# A minibinder against a hydroxylase

Hydroxylase target sequence: MKIHYLEIVTADVESVCSAYEHSQNAHFSAPDEMLGGARTSVLSDGSMVGVRAPLRETETSVVRPYWLVEDIEKAVSDVQAQGAEIAVPPLEIPSKGKFAIYILGGTEQGFWQL

Starting minibinder sequence: SLNNEIALLYLLMSIDRVSELASKGPDKKLLEEMEVYVNFYGESLENIPASEKEVKKEFKEAFKEFKKLYDDYKKEVQ

The two are predicted to dock like this:
């Protein structure tokens, strides 16, 4: 199992990005509209961390992992058969692949297909 | 519920994303993907319990907008 994207939703985007830049020698991009305005850092293994503000007042802070998969349609079908609720079906992000979001055991998780 | 809140959030993001992609001209693959989303979000809306008034109202309004984008784009691609 490999994480491709780690999404961090926080009201304190700049503080969190700055903390990672100083503590982890990371670099965060300008906001990316295709990722909900997330600032992203590409890690040495090619995975990403994204830090974005809540997009609605009711959205709470979360850390959401997106697991790298070869076939996102199959992965979604399989996890749903295991009792997950599918919140977002596979959705393409131009030049970045497809993602999906599901809830399993009360936790928010995702898949990512390159 | 958390599931419905997440679905609404990403439905709203999908409206913006799809609107931008559709503006670049006809694309049969995009139309096919939008159809999948129309079916999924339509079913999601039906499954929101009446007790979740605000989420259901907002979801209904957002879905109506997404459906209109799909219907208009379908005419353009066809």
């Amino acid at each position: 199992m490999k994480i491709h994207y780690l999404e961090i939703v926080t009201a304190d985007v700049e503080s969190v990005c700055s903390a990672y830049e100083h503590s982890q020698n990371a670099h965060f991009s300008a906001p990316d509209e295709m990722l909900g305005g997330a600032r992203t850092s590409v890690l040495s293994d090619g995975s990403m961390v994204g830090v974005r503000a809540p997009l609605r007042e009711t959205e709470t802070s979360v850390v959401r992992p997106y697991w790298l998969v070869e076939d996102i349609e199959k992965a979604v079908s399989d996890v749903q058969a295991q009792g997950a609720e599918i919140a977002v079906p596979p959705l393409e992000i131009p030049s970045k692949g497809k993602f999906a979001i599901y809830i399993l055991g009360g936790t928010e998780q995702g898949f990512w297909q390159l | 519920s958390l599931n419905n809140e997440i679905a609404l959030l990403y439905l709203l993001m999908s409206i913006d994303r799809v609107s931008e992609l559709a503006s670049k001209g006809p694309d049969k693959k995009l139309l096919e993907e939008m159809e999948v989303y129309v079916n999924f979000y339509g079913e999601s809306l039906e499954n929101i319990p009446a007790s979740e008034k605000e989420v259901k109202k907002e979801f209904k309004e957002a879905f109506k907008e997404f459906k209109k984008l799909y219907d208009d784009y379908k005419k353009e691609v066809q």

Every structure and binding effect described here is computed, and none has been measured.

## Helix 1 and the target's strands

Round 1 makes the replacement Ala7Leu in the binder, and predicted affinity is essentially unchanged. Alanine only grazes target Ala87, while the longer leucine reaches target Val88. Binder Asn3, meanwhile, loses its hydrogen bond to the backbone of target Ala87, so gain and loss may cancel. The starting design remains the template, the running best on which each round is built and against which it is judged.

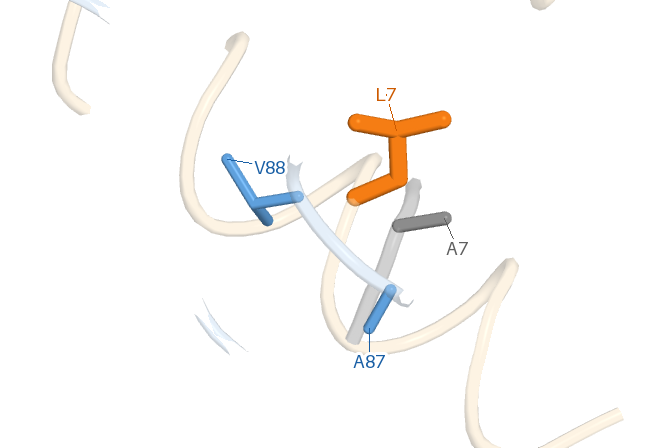
Ala7Leu is shown with the old side chain in gray, the new one in orange, and target Ala87 and Val88 in blue. Each close-up shows one of several predicted models, with close polar atoms joined by dashes; the discussion ignores those that don't recur across predictions.

Round 2 tries Glu5Gln/Met13Leu, a pair predicted to be harmless but no help. Gln5 gives up faint contacts with target Arg56 and Thr58, and Leu13 keeps methionine's contact with target Gly36 but not Leu55. At target Glu92, a salt bridge from binder Lys29 appears and a hydrogen bond from binder Tyr37 disappears. Neither replacement is kept.

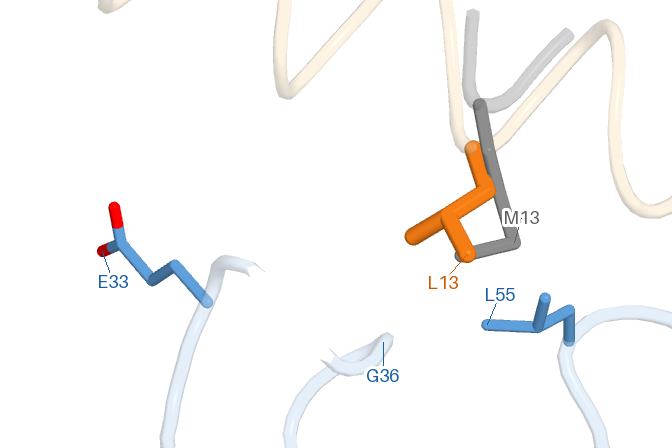
Met13Leu is shown with target Glu33, Gly36 and Leu55.

With Tyr10Val in round 3, the modelled interaction gets much stronger. Tyrosine hydrogen-bonds to target Glu7 and Arg64 and lies against Val88, Phe99 and Ile101. Valine retains only Val88 and Phe99, but elsewhere binder Asn3, Glu33 and Phe40 gain contacts with target Glu85, Glu92 and Val88, respectively, although Asn3 loses its hydrogen bond. The smaller side chain may let the binder settle better against the strands, outweighing hydrogen bonds that must compete with water anyway. Val10 enters the template.

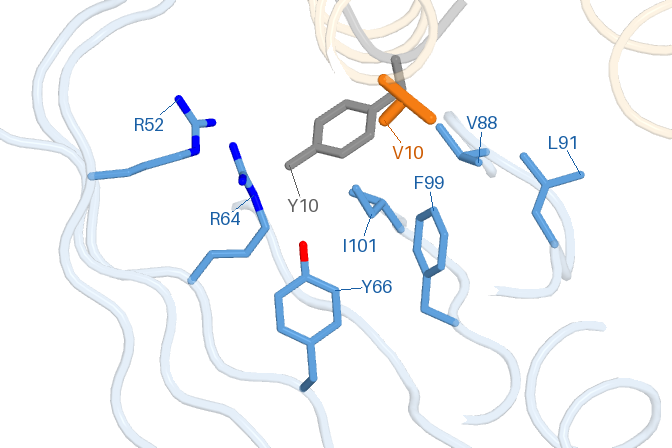
Tyr10Val is shown among target residues including Arg64, Val88, Phe99 and Ile101.

Leu2Ile, in round 4, lowers predicted affinity. Leucine touches both Ile103 and Glu108 of the target, whereas isoleucine meets only Ile103. The two side chains are the same size but branch at different carbons, which suggests that shape matters here. Leu2 stays.

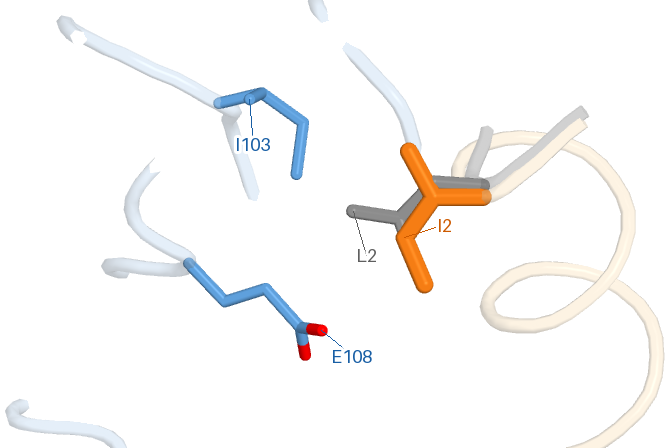
Leu2Ile is shown beside target Ile103 and Glu108.

## Both helices and the flanking loops

Round 5 combines Ala7Phe/Glu33Arg, and the design is far less likely to bind, by the model. Where alanine brushes target Ala87 and Val88, Phe7 presses against Val88 and Pro89. On helix 2, Arg33 turns a potential repulsion from target Glu92 into a salt bridge and touches target Pro94. These look like gains, but binder Asn3 loses target Glu85 and binder Phe40 loses target Val88. The added bulk may disturb the binder's seating, though neither replacement can be blamed alone. Both are dropped.

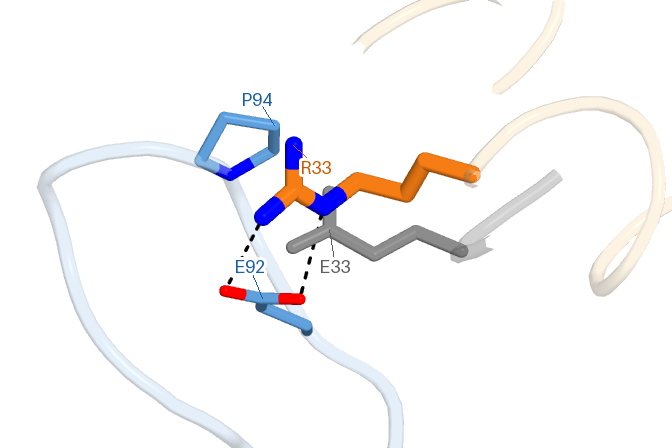
Glu33Arg is shown with target Glu92 and Pro94.

In round 6, Leu12Val is predicted to be harmful. Leucine rests against target Arg56, while valine only skims target Leu55. Arginine offers a nonpolar stalk as well as a charged tip, and valine is probably too short to make use of it. The template keeps Leu12.

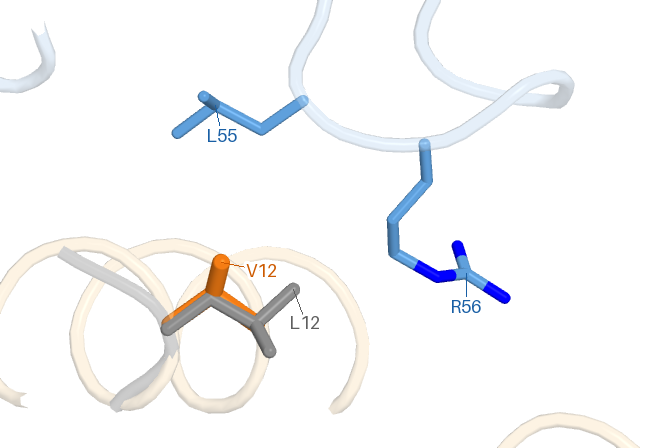
Leu12Val is shown near target Leu55 and Arg56.

Round 7 brings Tyr37Arg, and predicted binding is stronger. Both residues lie against target Leu91 and hydrogen-bond to the backbone of target Glu92, so their direct contacts do not explain the gain. Nearby, binder Glu33 no longer sits close to the negative charge of target Glu92 and now touches target Pro94, which binder Leu21 releases. A better local balance of charge is one plausible reason. Arg37 is carried forward.

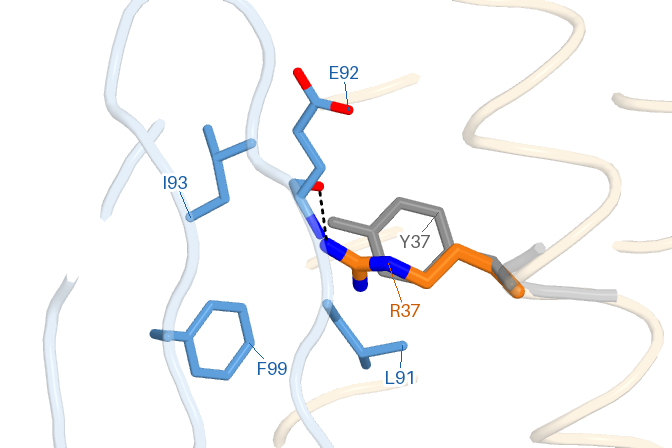
Tyr37Arg is shown with target Leu91, Glu92, Ile93 and Phe99.

Glu33Gln in round 8 leaves the modelled interaction about as strong as before. The neutral amide trades glutamate's contact with target Pro94 for packing and a hydrogen bond with target Glu92. Binder Leu21 regains target Pro94, and at target Met34, binder Arg17 gains a hydrogen bond to the backbone while binder Glu20 loses contact. The rearrangement brings no clear advantage and is not adopted.

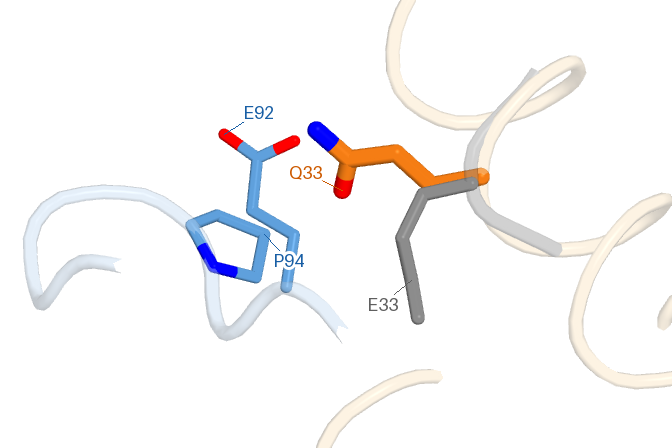
Glu33Gln is shown beside target Glu92 and Pro94.

## The start of helix 1

Round 9 tests Leu2Phe, and predicted binding is weaker. Like isoleucine, phenylalanine keeps target Ile103 and loses target Glu108. Since an isomer and a larger ring lose the same contact, leucine's particular shape seems to count for more than hydrophobicity alone. Leu2 is retained.

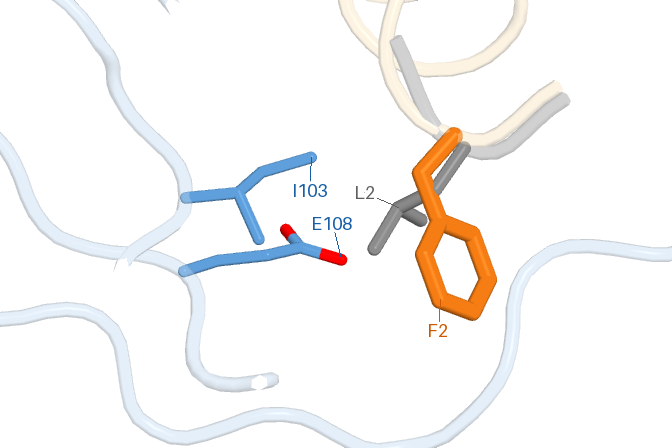
Leu2Phe is shown with target Ile103 and Glu108.

Ile6Leu, the replacement in round 10, makes little difference to predicted affinity. Either side chain covers target Ala87, Ile101, Ile103 and Glu108, although with leucine, binder Asn3 loses target Glu85. This patch appears more tolerant of a change in branching than the one beneath binder position 2. Ile6 stays in the template.

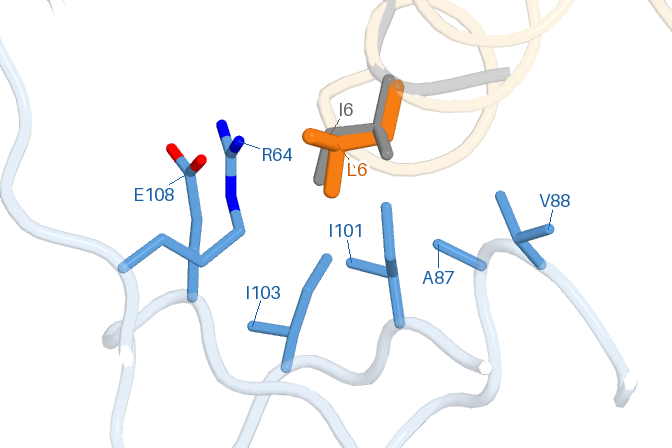
Ile6Leu is shown among target residues including Ala87, Ile101, Ile103 and Glu108.

## Around target Arg56 and Glu92

Round 11 pairs Leu9Asp/Glu33Ile, and by the model the design is more likely to bind. Leu9 simply leans on target Arg56 and Glu59. Asp9 forms a salt bridge with that arginine, displacing one that binder Glu5 makes in the template, although it also sits against the similarly charged target Glu59. Ile33 keeps target Pro94 and adds contact with target Glu92 without bringing a negative charge to it.

Elsewhere, binder Lys29 bridges to target Glu92, binder Arg17 hydrogen-bonds to the backbone of target Met34, and binder Leu21 returns to target Pro94, while binder Glu20 leaves Met34. Either replacement, or both, could account for the gain, and the two join the template together.

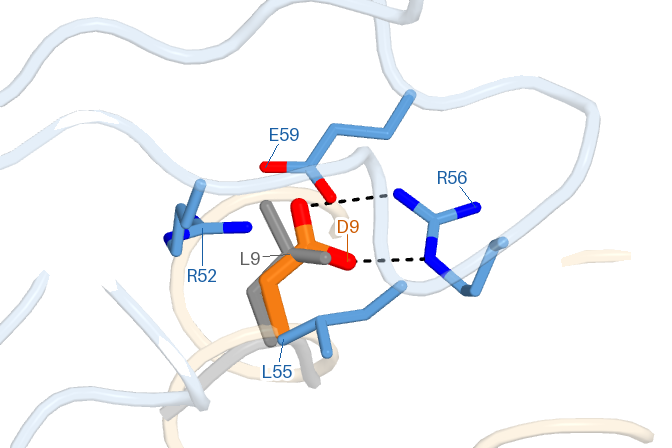
Leu9Asp is shown with target Arg52, Leu55, Arg56 and Glu59.

After Leu8Ser in round 12, the modelled interaction gets much weaker. Leucine lies against target Arg56, whereas the small, polar serine makes no lasting contact with the target. Leu8 may help hold that arginine in place for binder Asp9. Serine also favors helices less than leucine does, which could add to the cost. The replacement is discarded.

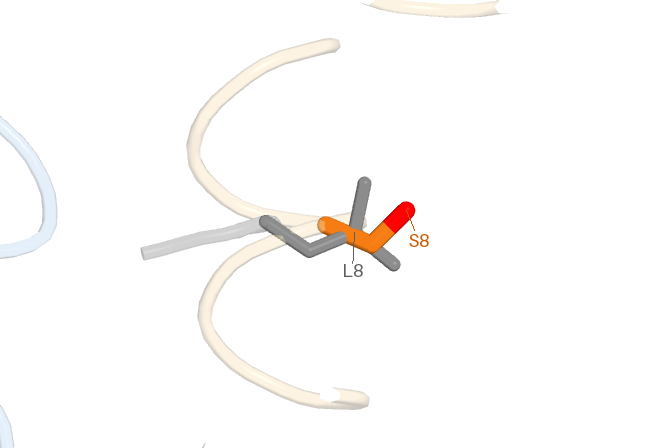
Leu8Ser is shown with the old binder laid onto the new pose and no target residue near enough to draw.

Round 13 makes Asp9Trp, and predicted affinity is lower. Tryptophan still touches target Glu59 and removes the pairing of negative charges there, but it cannot form the salt bridge to target Arg56. Binder Glu5 resumes that role, and binder Met13 loses target Leu35. The bridge may be better placed at position 9, or the large ring may fit poorly. Asp9 remains.

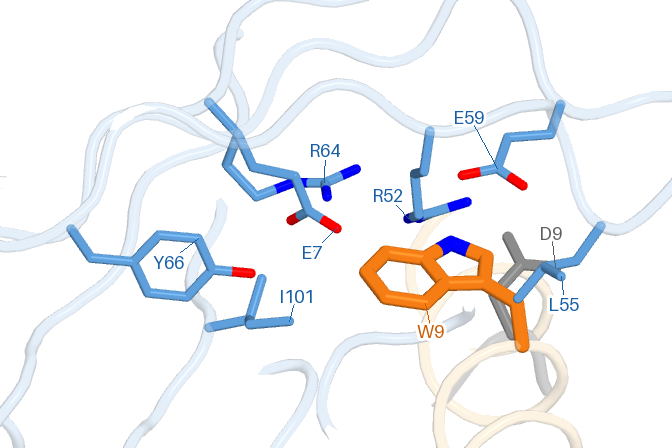
Asp9Trp is shown among target residues including Arg52, Leu55, Glu59 and Arg64.

## Around target Pro89 and Met34

In round 14, Phe40Tyr is predicted to be about neutral. With its added hydroxyl, the ring still meets target Pro89 and Leu91 but no longer Val88, and binder Glu5 gains a salt bridge to target Arg56. Either aromatic residue seems acceptable, and the template keeps Phe40.

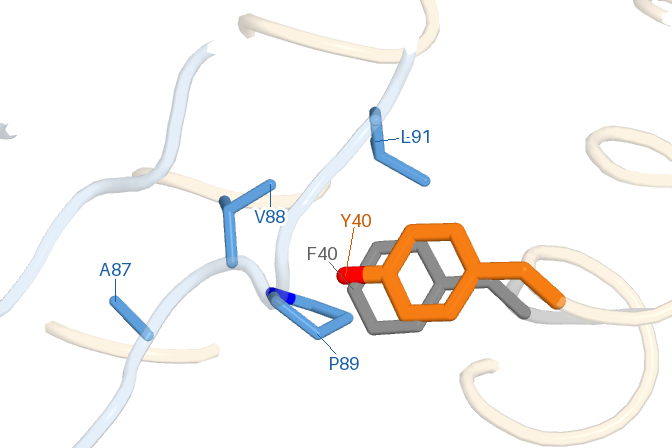
Phe40Tyr is shown with target Ala87, Val88, Pro89 and Leu91.

Arg17Met in round 15 is predicted to be helpful. Arginine touches target Met34 and Ile93 and hydrogen-bonds to the Met34 backbone. Methionine gives up that bond, keeps both neighbors and adds target Pro94, while binder Phe40 loses target Leu91. The target side chains that position 17 touches are nonpolar, so a flexible, uncharged partner probably suits them better. Met17 is carried forward.

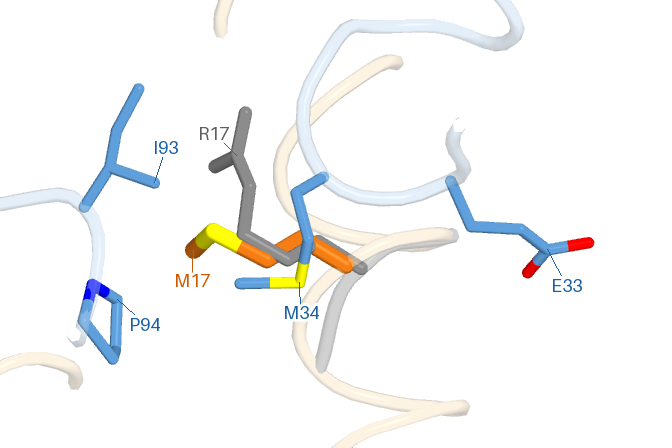
Arg17Met is shown with target Glu33, Met34, Ile93 and Pro94.

Round 16 tries Glu20Ala, and predicted binding hardly changes. Binder Glu20 sits near the target's own Glu33, and alanine replaces this meeting of negative charges with a simple contact. The repulsion may be small to begin with, perhaps because water screens it. The template is unchanged.

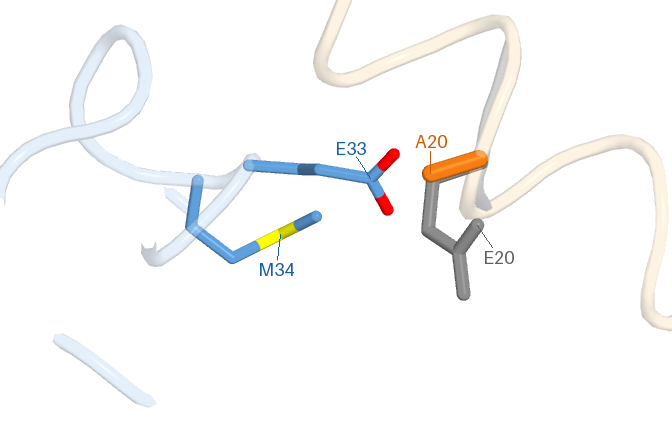
Glu20Ala is shown beside target Glu33 and Met34.

## The whole interface

The best design of the series is the template from round 15, carrying Leu9Asp/Tyr10Val/Arg17Met/Glu33Ile/Tyr37Arg. Its predicted binding is far stronger than that of the starting design, and its interface is modelled with confidence.

Its sequence is: SLNNEIALDVLLMSIDMVSELASKGPDKKLLEIMEVRVNFYGESLENIPASEKEVKKEFKEAFKEFKKLYDDYKKEVQ

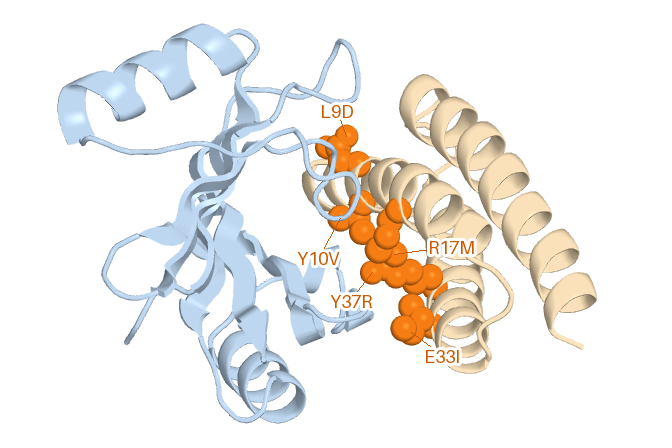
The whole final complex is shown with the target in pale blue, the binder in pale orange and the side chains that differ from the start as orange spheres.

Along the target's strands, the predictions favor nonpolar binder side chains of fitting size and shape. Position 10 does much better with valine than with tyrosine over target Val88 and Phe99. Position 2 prefers leucine against target Ile103 and Glu108, while position 6 accepts isoleucine or leucine, and position 40 phenylalanine or tyrosine.

Around target Arg56, the models favor leucines at binder positions 8 and 12, with aspartate at 9 supplying a salt bridge. Across target Met34, Ile93 and Pro94, they prefer methionine at binder position 17. Beside target Leu91 and Glu92, they favor arginine at binder position 37 and isoleucine at 33, though the latter is tested only together with Asp9.

The predictions argue against shortening binder Leu8 or Leu12, reshaping Leu2, placing large rings at positions 9 or 10, and combining Phe7 with Arg33. An extra hydrogen bond or the removal of a repulsion does not reliably raise predicted affinity, so each replacement is best judged by how the whole interface fits afterward.